# Side-chain changes in a minibinder against an Enterobacterales fimbrial protein

The starting design is a helical minibinder of 91 residues that rests its third and fourth helices on a loop-rich surface of a fimbrial protein from Enterobacterales. Every structure and binding effect described here is a computational prediction, not a measurement.

Target sequence: MKIKTISAIAALMLTGSVYAASGDVVGTQDVTINGSIVNSTCNVSFPNDYTFAPINLSLWKSAQIQDALDSQEIGNITLSGCPASTEFNYKITTPHVTQGNVWQADAVTSDTGDVIEAVGLRMMLGANDIANVAKLDGTVQGLGTSDANGNLTVPVYAAIVKRGNPVAQDGADWTGNFKGVFTYTVSYK

Starting design: GIRAMLDALPGLSAEEQVEVMIEVNELIEAYPSEDQALYDRIARAYEQVQREVMEDLIEAAHDGDTERKARLEAARKRVIASYKSFEARRQ

In silico complex, binder last:
């Protein structure tokens, strides 16, 4: 009885004020491994893993359905040493493309991999604009044209989209870490 | 009734779905129900309609269809206002 009581108090003290606010995880994203086989010295690089800042639950609840609660440049797709003035395509796949919606991926919990239907993920190439939202179902789309030096740089943006309010199994508000995994492929047009 | 209107949503365009939801909101305001499952169903329909509008808005933006984009932006504002009205009465 004393051991259980002490453990409960110790747990409260450890989660209470010292780093209860720091107990918010910064966020987590998995690494995407991308590659290509090309007929030249053409090289491609892709964005590194990106971690969004935490989103406050009250801000999440006040946002509108389908708002992007955060949208950031996460890196670039960069081609170098490629043929000059050459057109390239891309495609993006994810294991959690939203059923019936090619423009969004489902987020999953970082710890269990369960789908979080309240959280969507979008990617945009070239600009942080809805006109630049990428299809995430493997549809081949235009990436751009290399310059006279065989170079092309395309900024990549990612957005966290509200689909609803996340709830835990007990019906309380859910807080926690989520992620999405994406695979890029760049190819000649 | 309201249930039949909700049943009809999948066969409609996103803009038509917005108009249906506005009418649903007016009817449930005028004729409140004790059936909480109906209110939950209306709330879920709002979420689905807002997703449909956003999907069409993204597509219109990709197509460079500025008139369709403007209409869908207006439809989105209307369904958001309608949804806020519905939620306020429910609380």
């Amino acid at each position: 009885m004393k051991i259980k009581t002490i453990s409960a108090i110790a747990a409260l003290m450890l989660t209470g004020s010292v780093y209860a606010a720091s107990g918010d995880v910064v966020g987590t994203q998995d690494v995407t491994i991308n590659g290509s086989i090309v007929n030249s010295t053409c090289n491609v690089s892709f964005p590194n893993d990106y971690t969004f800042a935490p989103i406050n639950l009250s801000l999440w609840k006040s946002a509108q359905i389908q708002d992007a609660l955060d949208s950031q440049e996460i890196g670039n797709i960069t081609l170098s040493g490629c043929p000059a003035s050459t057109e390239f395509n891309y495609k993006i796949t994810t294991p959690h493309v939203t059923q019936g919606n090619v423009w969004q991926a489902d987020a999953v919990t970082s710890d269990t991999g369960d789908v979080i239907e309240a959280v969507g993920l979008r990617m945009m190439l070239g600009a942080n604009d809805i006109a630049n939202v990428a299809k995430l179902d493997g549809t081949v789309q235009g990436l751009g044209t290399s310059d006279a030096n065989g170079n092309l740089t395309v900024p990549v943006y990612a957005a966290i989209v509200k689909r609803g309010n996340p709830v835990a199994q007990d019906g309380a508000d859910w807080t926690g870490n989520f992620k999405g995994v994406f695979t890029y492929t760049v190819s000649y047009k | 009734g309201i249930r039949a209107m909700l049943d009809a949503l999948p066969g409609l365009s996103a803009e038509e779905q917005v108009e249906v939801m506005i009418e649903v909101n007016e009817l449930i305001e005028a004729y409140p129900s004790e059936d909480q499952a109906l209110y939950d169903r209306i709330a879920r329909a709002y979420e689905q309609v807002q997703r449909e509008v956003m999907e069409d808005l993204i597509e219109a933006a990709h197509d460079g269809d500025t008139e369709r984009k403007a209409r869908l932006e207006a439809a989105r504002k209307r369904v958001i206002a309608s949804y806020k009205s519905f939620e306020a009465r429910r609380q």

Along binder helix 3, Glu47 and Gln50 lie against target Ile65, Arg51 and Met54 meet target Gln66, and Glu55 hydrogen-bonds to target Asn101. Leu57, Ile58, Ala61 and His62 cover a largely nonpolar patch formed by target Trp103, Arg122, Ile130, Ala131 and Val133. On helix 4, Ile80 touches target Gln64, while Arg76 forms a hydrogen bond to the backbone of target Ile65 and a salt bridge with target Asp67.

Each mutant is built on and compared with the template, the best design so far. All changes are in the binder.

## 1. Leu57→Ile and Arg76→Ile

With Leu57→Ile and Arg76→Ile, predicted binding goes down sharply. The mutant cannot be placed reliably on the target, so its contacts are unknown. Isoleucine cannot reproduce the arginine's bonds to target Ile65 and Asp67, a plausible cause, although this mutant alone does not separate the changes.

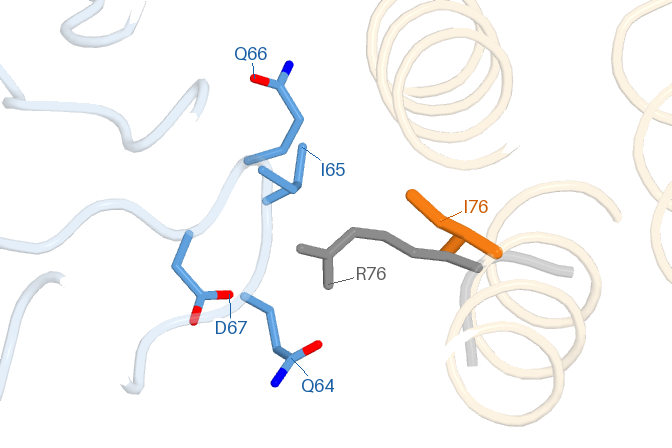
Arg76→Ile, with the old side chain in gray, the new one in orange, and target Gln64, Ile65, Gln66 and Asp67 in blue. Here and below, any dashes link polar atoms that lie close in one sampled model; the description keeps to bonds found in a majority of the models.

## 2. Leu57→Tyr

The mutant assessed here is Leu57→Tyr, and its computed binding is on par with the template's. Tyrosine rests on target Ile130 as leucine does, and binder Ile58 now reaches that residue too. The site appears to accept a ring without rewarding it, and leucine stays.

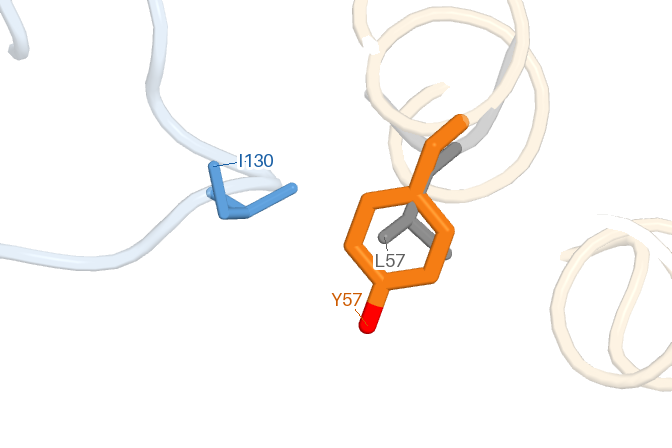
Leu57→Tyr beside target Ile130.

## 3. Leu57→Ile

All told, the Leu57→Ile mutant is predicted to bind about as well as the template, which is retained. The branched side chain only grazes target Ile130, so close packing here seems dispensable. This points to Arg76→Ile as the main liability in the first mutant.

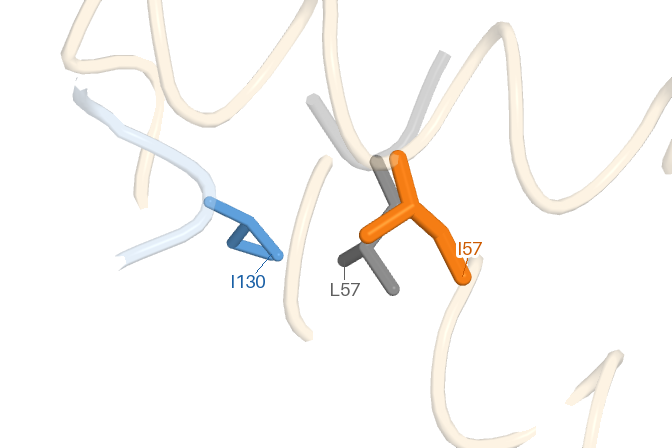
Leu57→Ile beside target Ile130.

## 4. His62→Met

Benchmarked against the template, His62→Met ranks lower for predicted binding. Methionine keeps the contact with target Trp103 and adds target Ala131, while binder Arg51 leaves target Gln66. Extra nonpolar contact apparently does not make up for replacing the polar ring.

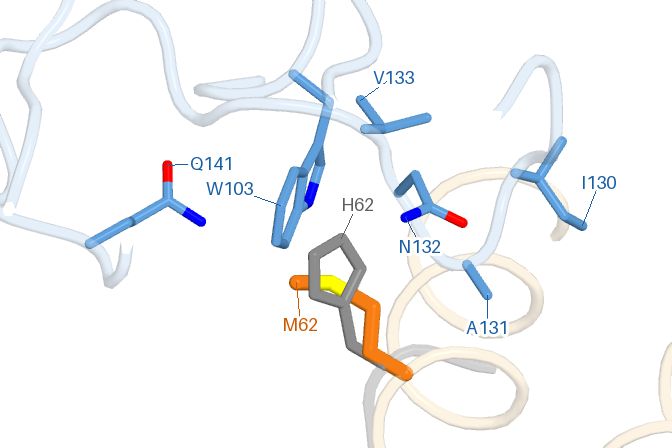
His62→Met among target Trp103, Ala131 and Val133.

## 5. Glu47→Leu and Gln50→Glu

Under Glu47→Leu and Gln50→Glu, the modelled interaction is essentially undisturbed. Both new side chains lie against target Ile65, as the old ones do, which suggests that this contact tolerates some variation in charge. Neither change is kept.

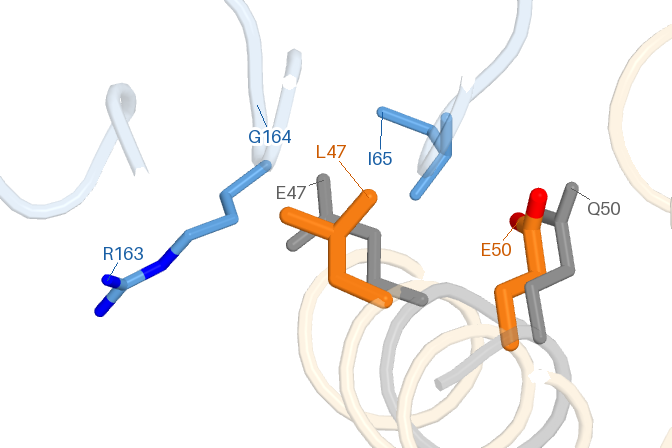
Glu47→Leu and Gln50→Glu with target Ile65, Arg163 and Gly164.

## 6. Leu57→Glu and Lys69→Gln

With Leu57→Glu and Lys69→Gln, expected binding goes down. Position 57 still touches target Ile130 and position 69 still only skims it, but binder Arg76 loses its bonds to target Ile65 and Asp67. That loss, or a carboxylate against a nonpolar residue, may be responsible, though neither change is tested alone.

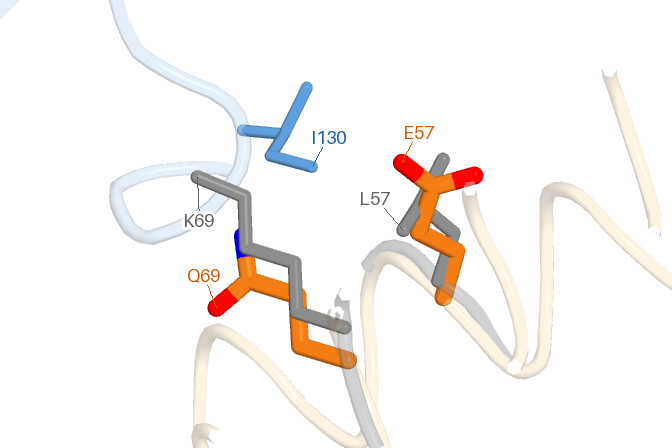
Leu57→Glu and Lys69→Gln near target Ile130.

## 7. Gln50→Arg and Arg76→Lys

For the mutant combining Gln50→Arg and Arg76→Lys, computed binding is far weaker than the template's. Arg50 trades packing against target Ile65 for a hydrogen bond to target Gln64, and Lys76 makes no lasting contact. Lysine keeps the charge but lacks arginine's reach and branched hydrogen-bonding tip, which probably matters, although Arg50 may share the cost.

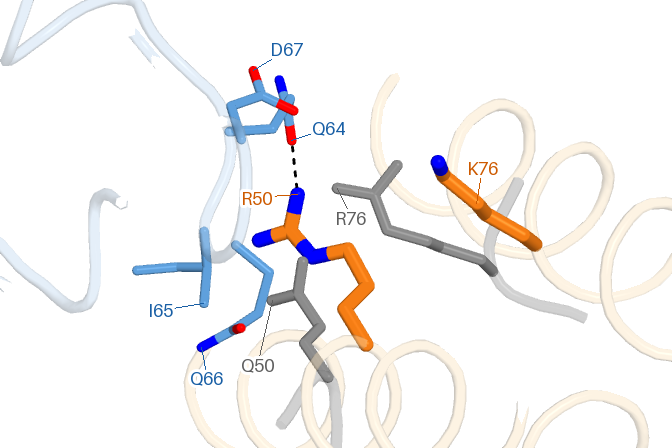
Gln50→Arg and Arg76→Lys along target Gln64 to Asp67.

## 8. Arg76→Phe

Overall, the Arg76→Phe mutant is predicted to bind much more weakly. The hydrogen bond and salt bridge give way to a ring that merely brushes target Ile65 and Gln66. This single change isolates position 76 and suggests that the arginine's polar bonds anchor helix 4.

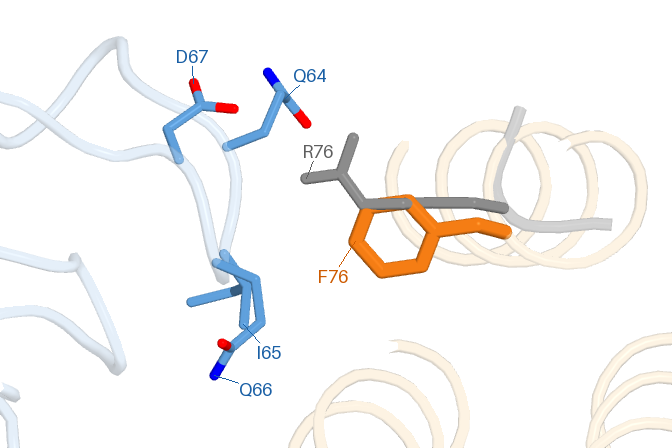
Arg76→Phe along target Gln64 to Asp67.

## 9. His62→Asn and Lys84→Asn

Set against the template, the mutant with His62→Asn and Lys84→Asn ranks higher for predicted binding. Asn62 keeps the contact with target Trp103 and adds hydrogen bonds to the backbone of target Ala131 and Val133. Asn84 hydrogen-bonds to target Gln64, which lysine hardly contacts. Short amides seem well matched to these polar groups, but the credit cannot be divided. Both changes enter the template.

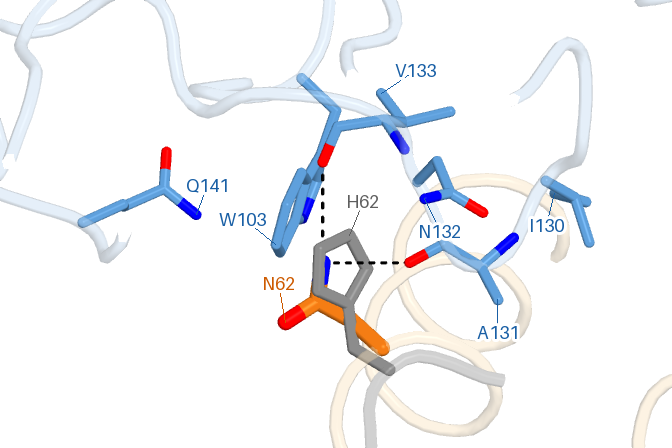
His62→Asn among target Trp103, Ala131 and Val133.

## 10. Glu55→Ala

Owing to Glu55→Ala, the modelled interaction is reinforced. Glutamate hydrogen-bonds to target Asn101 and lies against both it and target Trp103. Alanine gives up that bond but still touches Asn101, and its backbone hydrogen-bonds to Trp103. A small side chain may let the helix settle more favorably against this loop. The change is carried forward.

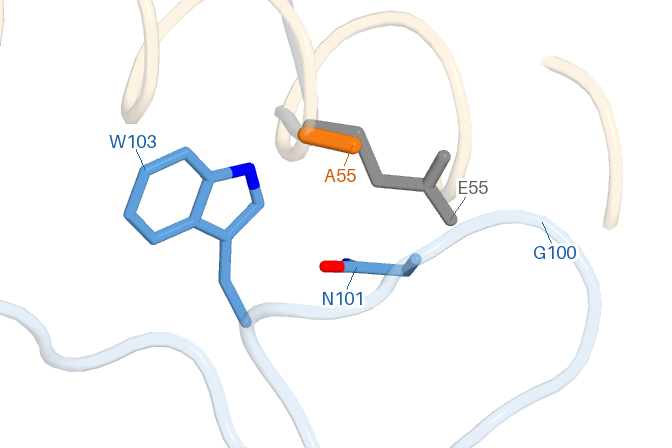
Glu55→Ala with target Gly100, Asn101 and Trp103.

## 11. Ile58→Glu

With Ile58→Glu, predicted binding falls steeply. Isoleucine nestles among target Trp103, Arg122 and Val133, whereas the mutant adopts a different pose in which glutamate scarcely reaches target Ala131. The likely reason is the cost of burying a charge in a mostly nonpolar site.

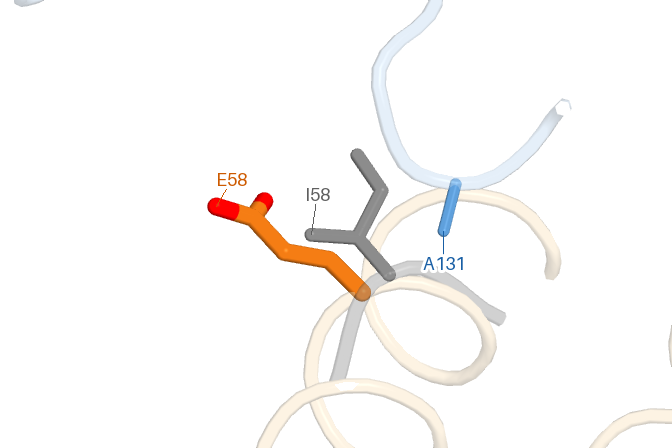
Ile58→Glu near target Ala131, with the old binder laid onto the new pose.

## 12. Met54→Trp

The Met54→Trp mutant has a computed affinity far below the template's. Tryptophan keeps methionine's contacts with target Gln66 and Arg122 and adds target Ile130, while binder Arg51 gains contacts with target Gln66 and Arg163. However, binder Ala55 loses its hold on target Asn101 and Trp103, and Arg76 its hydrogen bond to target Ile65. The bulky ring probably wedges these neighbors away.

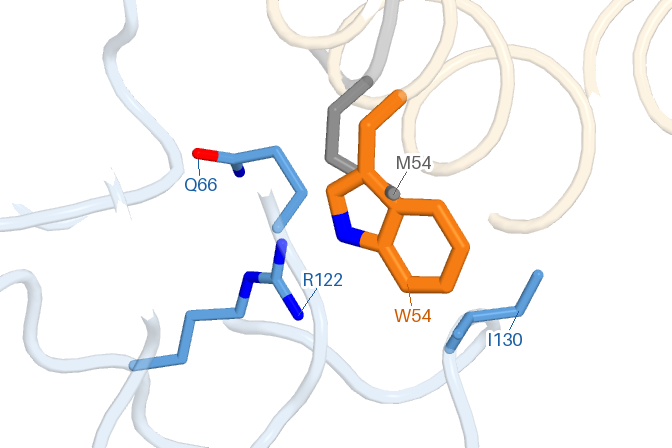
Met54→Trp with target Gln66, Arg122 and Ile130.

## 13. Ile80→Val

On balance, the Ile80→Val mutant is expected to bind much as the template does. Valine preserves the contact with target Gln64, so isoleucine's extra carbon appears to contribute little. The template keeps isoleucine.

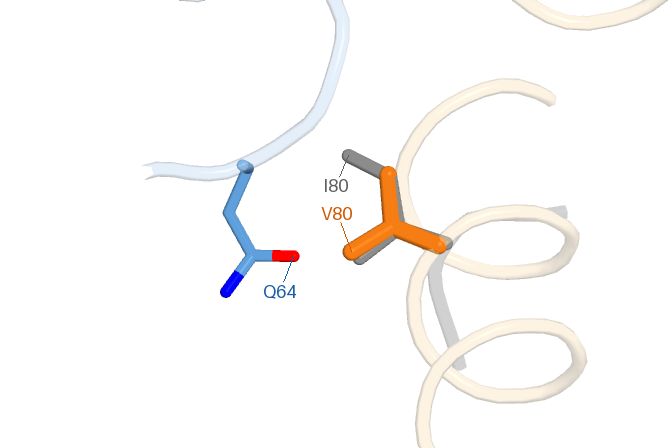
Ile80→Val beside target Gln64.

## 14. Glu47→Asp and Ala61→Leu

Compared with the template, the mutant with Glu47→Asp and Ala61→Leu ranks far lower for predicted binding. Asp47 turns a marginal contact with target Arg163 into a salt bridge, and Arg51 bonds to the backbone of target Gln99. Yet Leu61 keeps target Ala131 but loses Ile130, Ile58 leaves target Arg122, and Asn62 and Asn84 lose their bonds to target Val133 and Gln64, respectively. Crowding by leucine is plausible but is not isolated here.

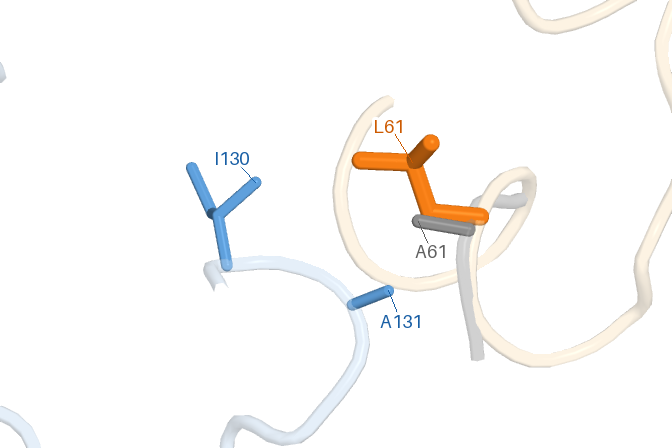
Ala61→Leu with target Ile130 and Ala131.

## 15. Ile58→Tyr

Through Ile58→Tyr, the modelled interaction is undermined. Tyrosine retains isoleucine's partners, adds target Ile130 and hydrogen-bonds to target Gln104 and Arg122. Meanwhile, binder Met54 parts from target Arg122, Asn62 loses its bond to target Val133, and Ile80 leaves target Gln64. The larger residue seems to gain its contacts at the expense of the surrounding fit.

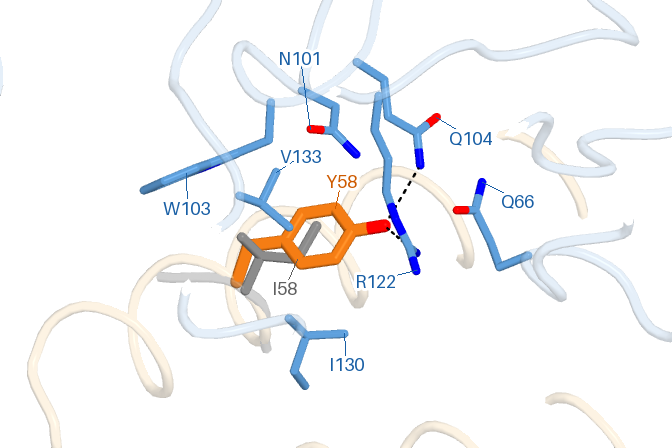
Ile58→Tyr among target Trp103, Gln104, Arg122, Ile130 and Val133.

## 16. Arg51→Asp

With Arg51→Asp, predicted binding stays roughly level. Arginine lies against the like-charged target Arg163, whereas aspartate forms a salt bridge with it and hydrogen-bonds to target Gln66 and Gln104. These apparently better contacts do not explain the outcome, and arginine stays.

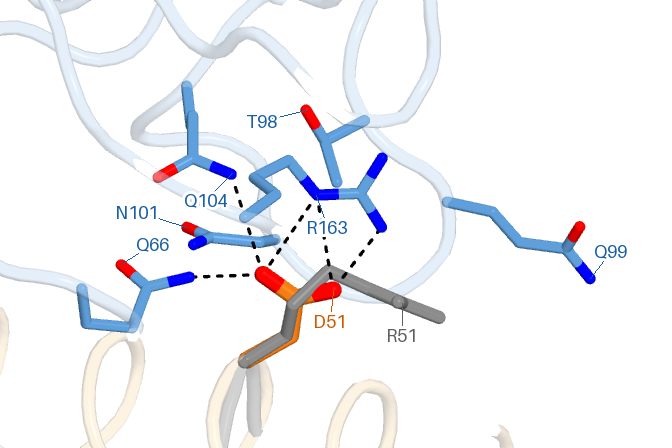
Arg51→Asp with target Gln66, Gln104 and Arg163.

## 17. Glu47→Gln

The mutant assessed here is Glu47→Gln, and its computed binding is stronger than the template's. Glutamate only skims target Ile65, Arg163 and Gly164. Glutamine settles against target Ile65, Gly164 and Asn165 and hydrogen-bonds to the Asn165 backbone, perhaps because an amide can donate a bond where a carboxylate cannot. Binder Asp40 and Arg44 also reach target Val167, and Gln48 bonds to the backbone of target Gln99. The change joins the template.

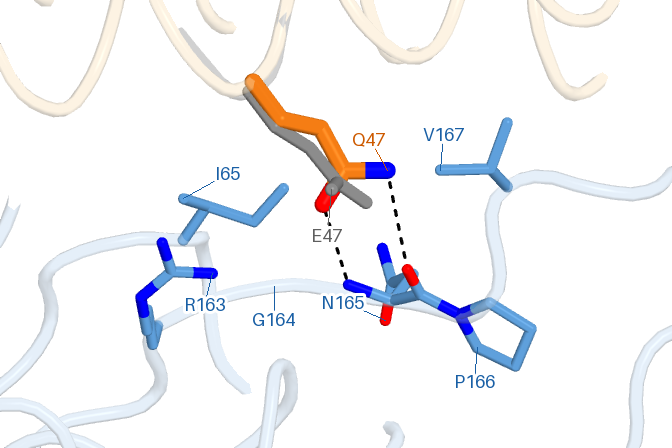
Glu47→Gln with target Ile65 and Arg163 to Val167.

## 18. Gln50→Phe

All told, the Gln50→Phe mutant is predicted to bind far more weakly. Position 50 still lies against target Ile65, but binder Gln48 loses its bond to target Gln99, and Arg51 loses both its packing against target Gln66 and its bond to the backbone of target Arg163. The ring may be too bulky to leave this stretch of helix in place.

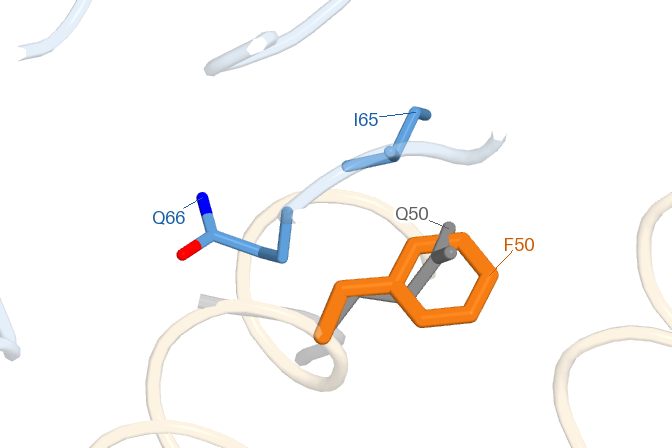
Gln50→Phe beside target Ile65 and Gln66.

## The final design and what the target wants

The best design overall is mutant 17, which carries Glu47→Gln, Glu55→Ala, His62→Asn and Lys84→Asn. Its predicted binding is far better than that of the starting design, and its interface is modelled with confidence.

Final design: GIRAMLDALPGLSAEEQVEVMIEVNELIEAYPSEDQALYDRIARAYQQVQREVMADLIEAANDGDTERKARLEAARKRVIASYNSFEARRQ

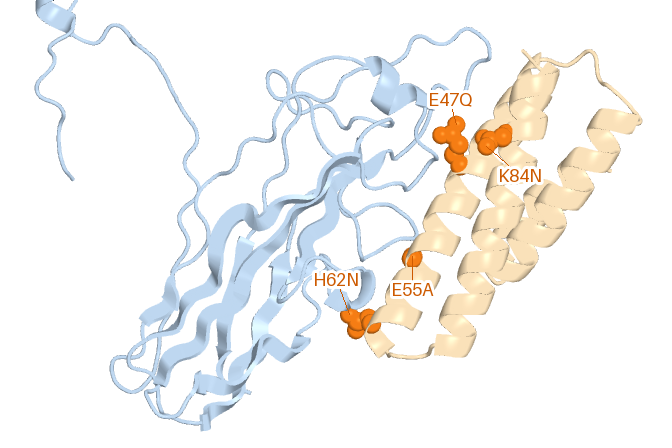
The final complex, with the target in pale blue, the binder in pale orange and the side chains that differ from the start as orange spheres.

The predictions favor two anchors on the binder. One is arginine at 76, bonded to target Asp67 and the Ile65 backbone. The other is a medium-sized nonpolar residue at 58, here isoleucine, against target Trp103, Arg122 and Val133. Around them, they favor a small residue at 55 and neutral amides that hydrogen-bond to the target's loops: glutamine at 47 and, assessed only as a pair, asparagines at 62 and 84.

Positions 51, 57 and 80 are more permissive, accepting aspartate, tyrosine or isoleucine, and valine, respectively. The predictions disfavor replacing Arg76, placing glutamate at 58, and introducing aromatic bulk at 50, 54 or 58. Methionine at 62 also fares worse, while glutamate at 57 and leucine at 61 are suspect only from paired changes. Across the series, a larger side chain's new contacts tend not to repay those it disturbs elsewhere.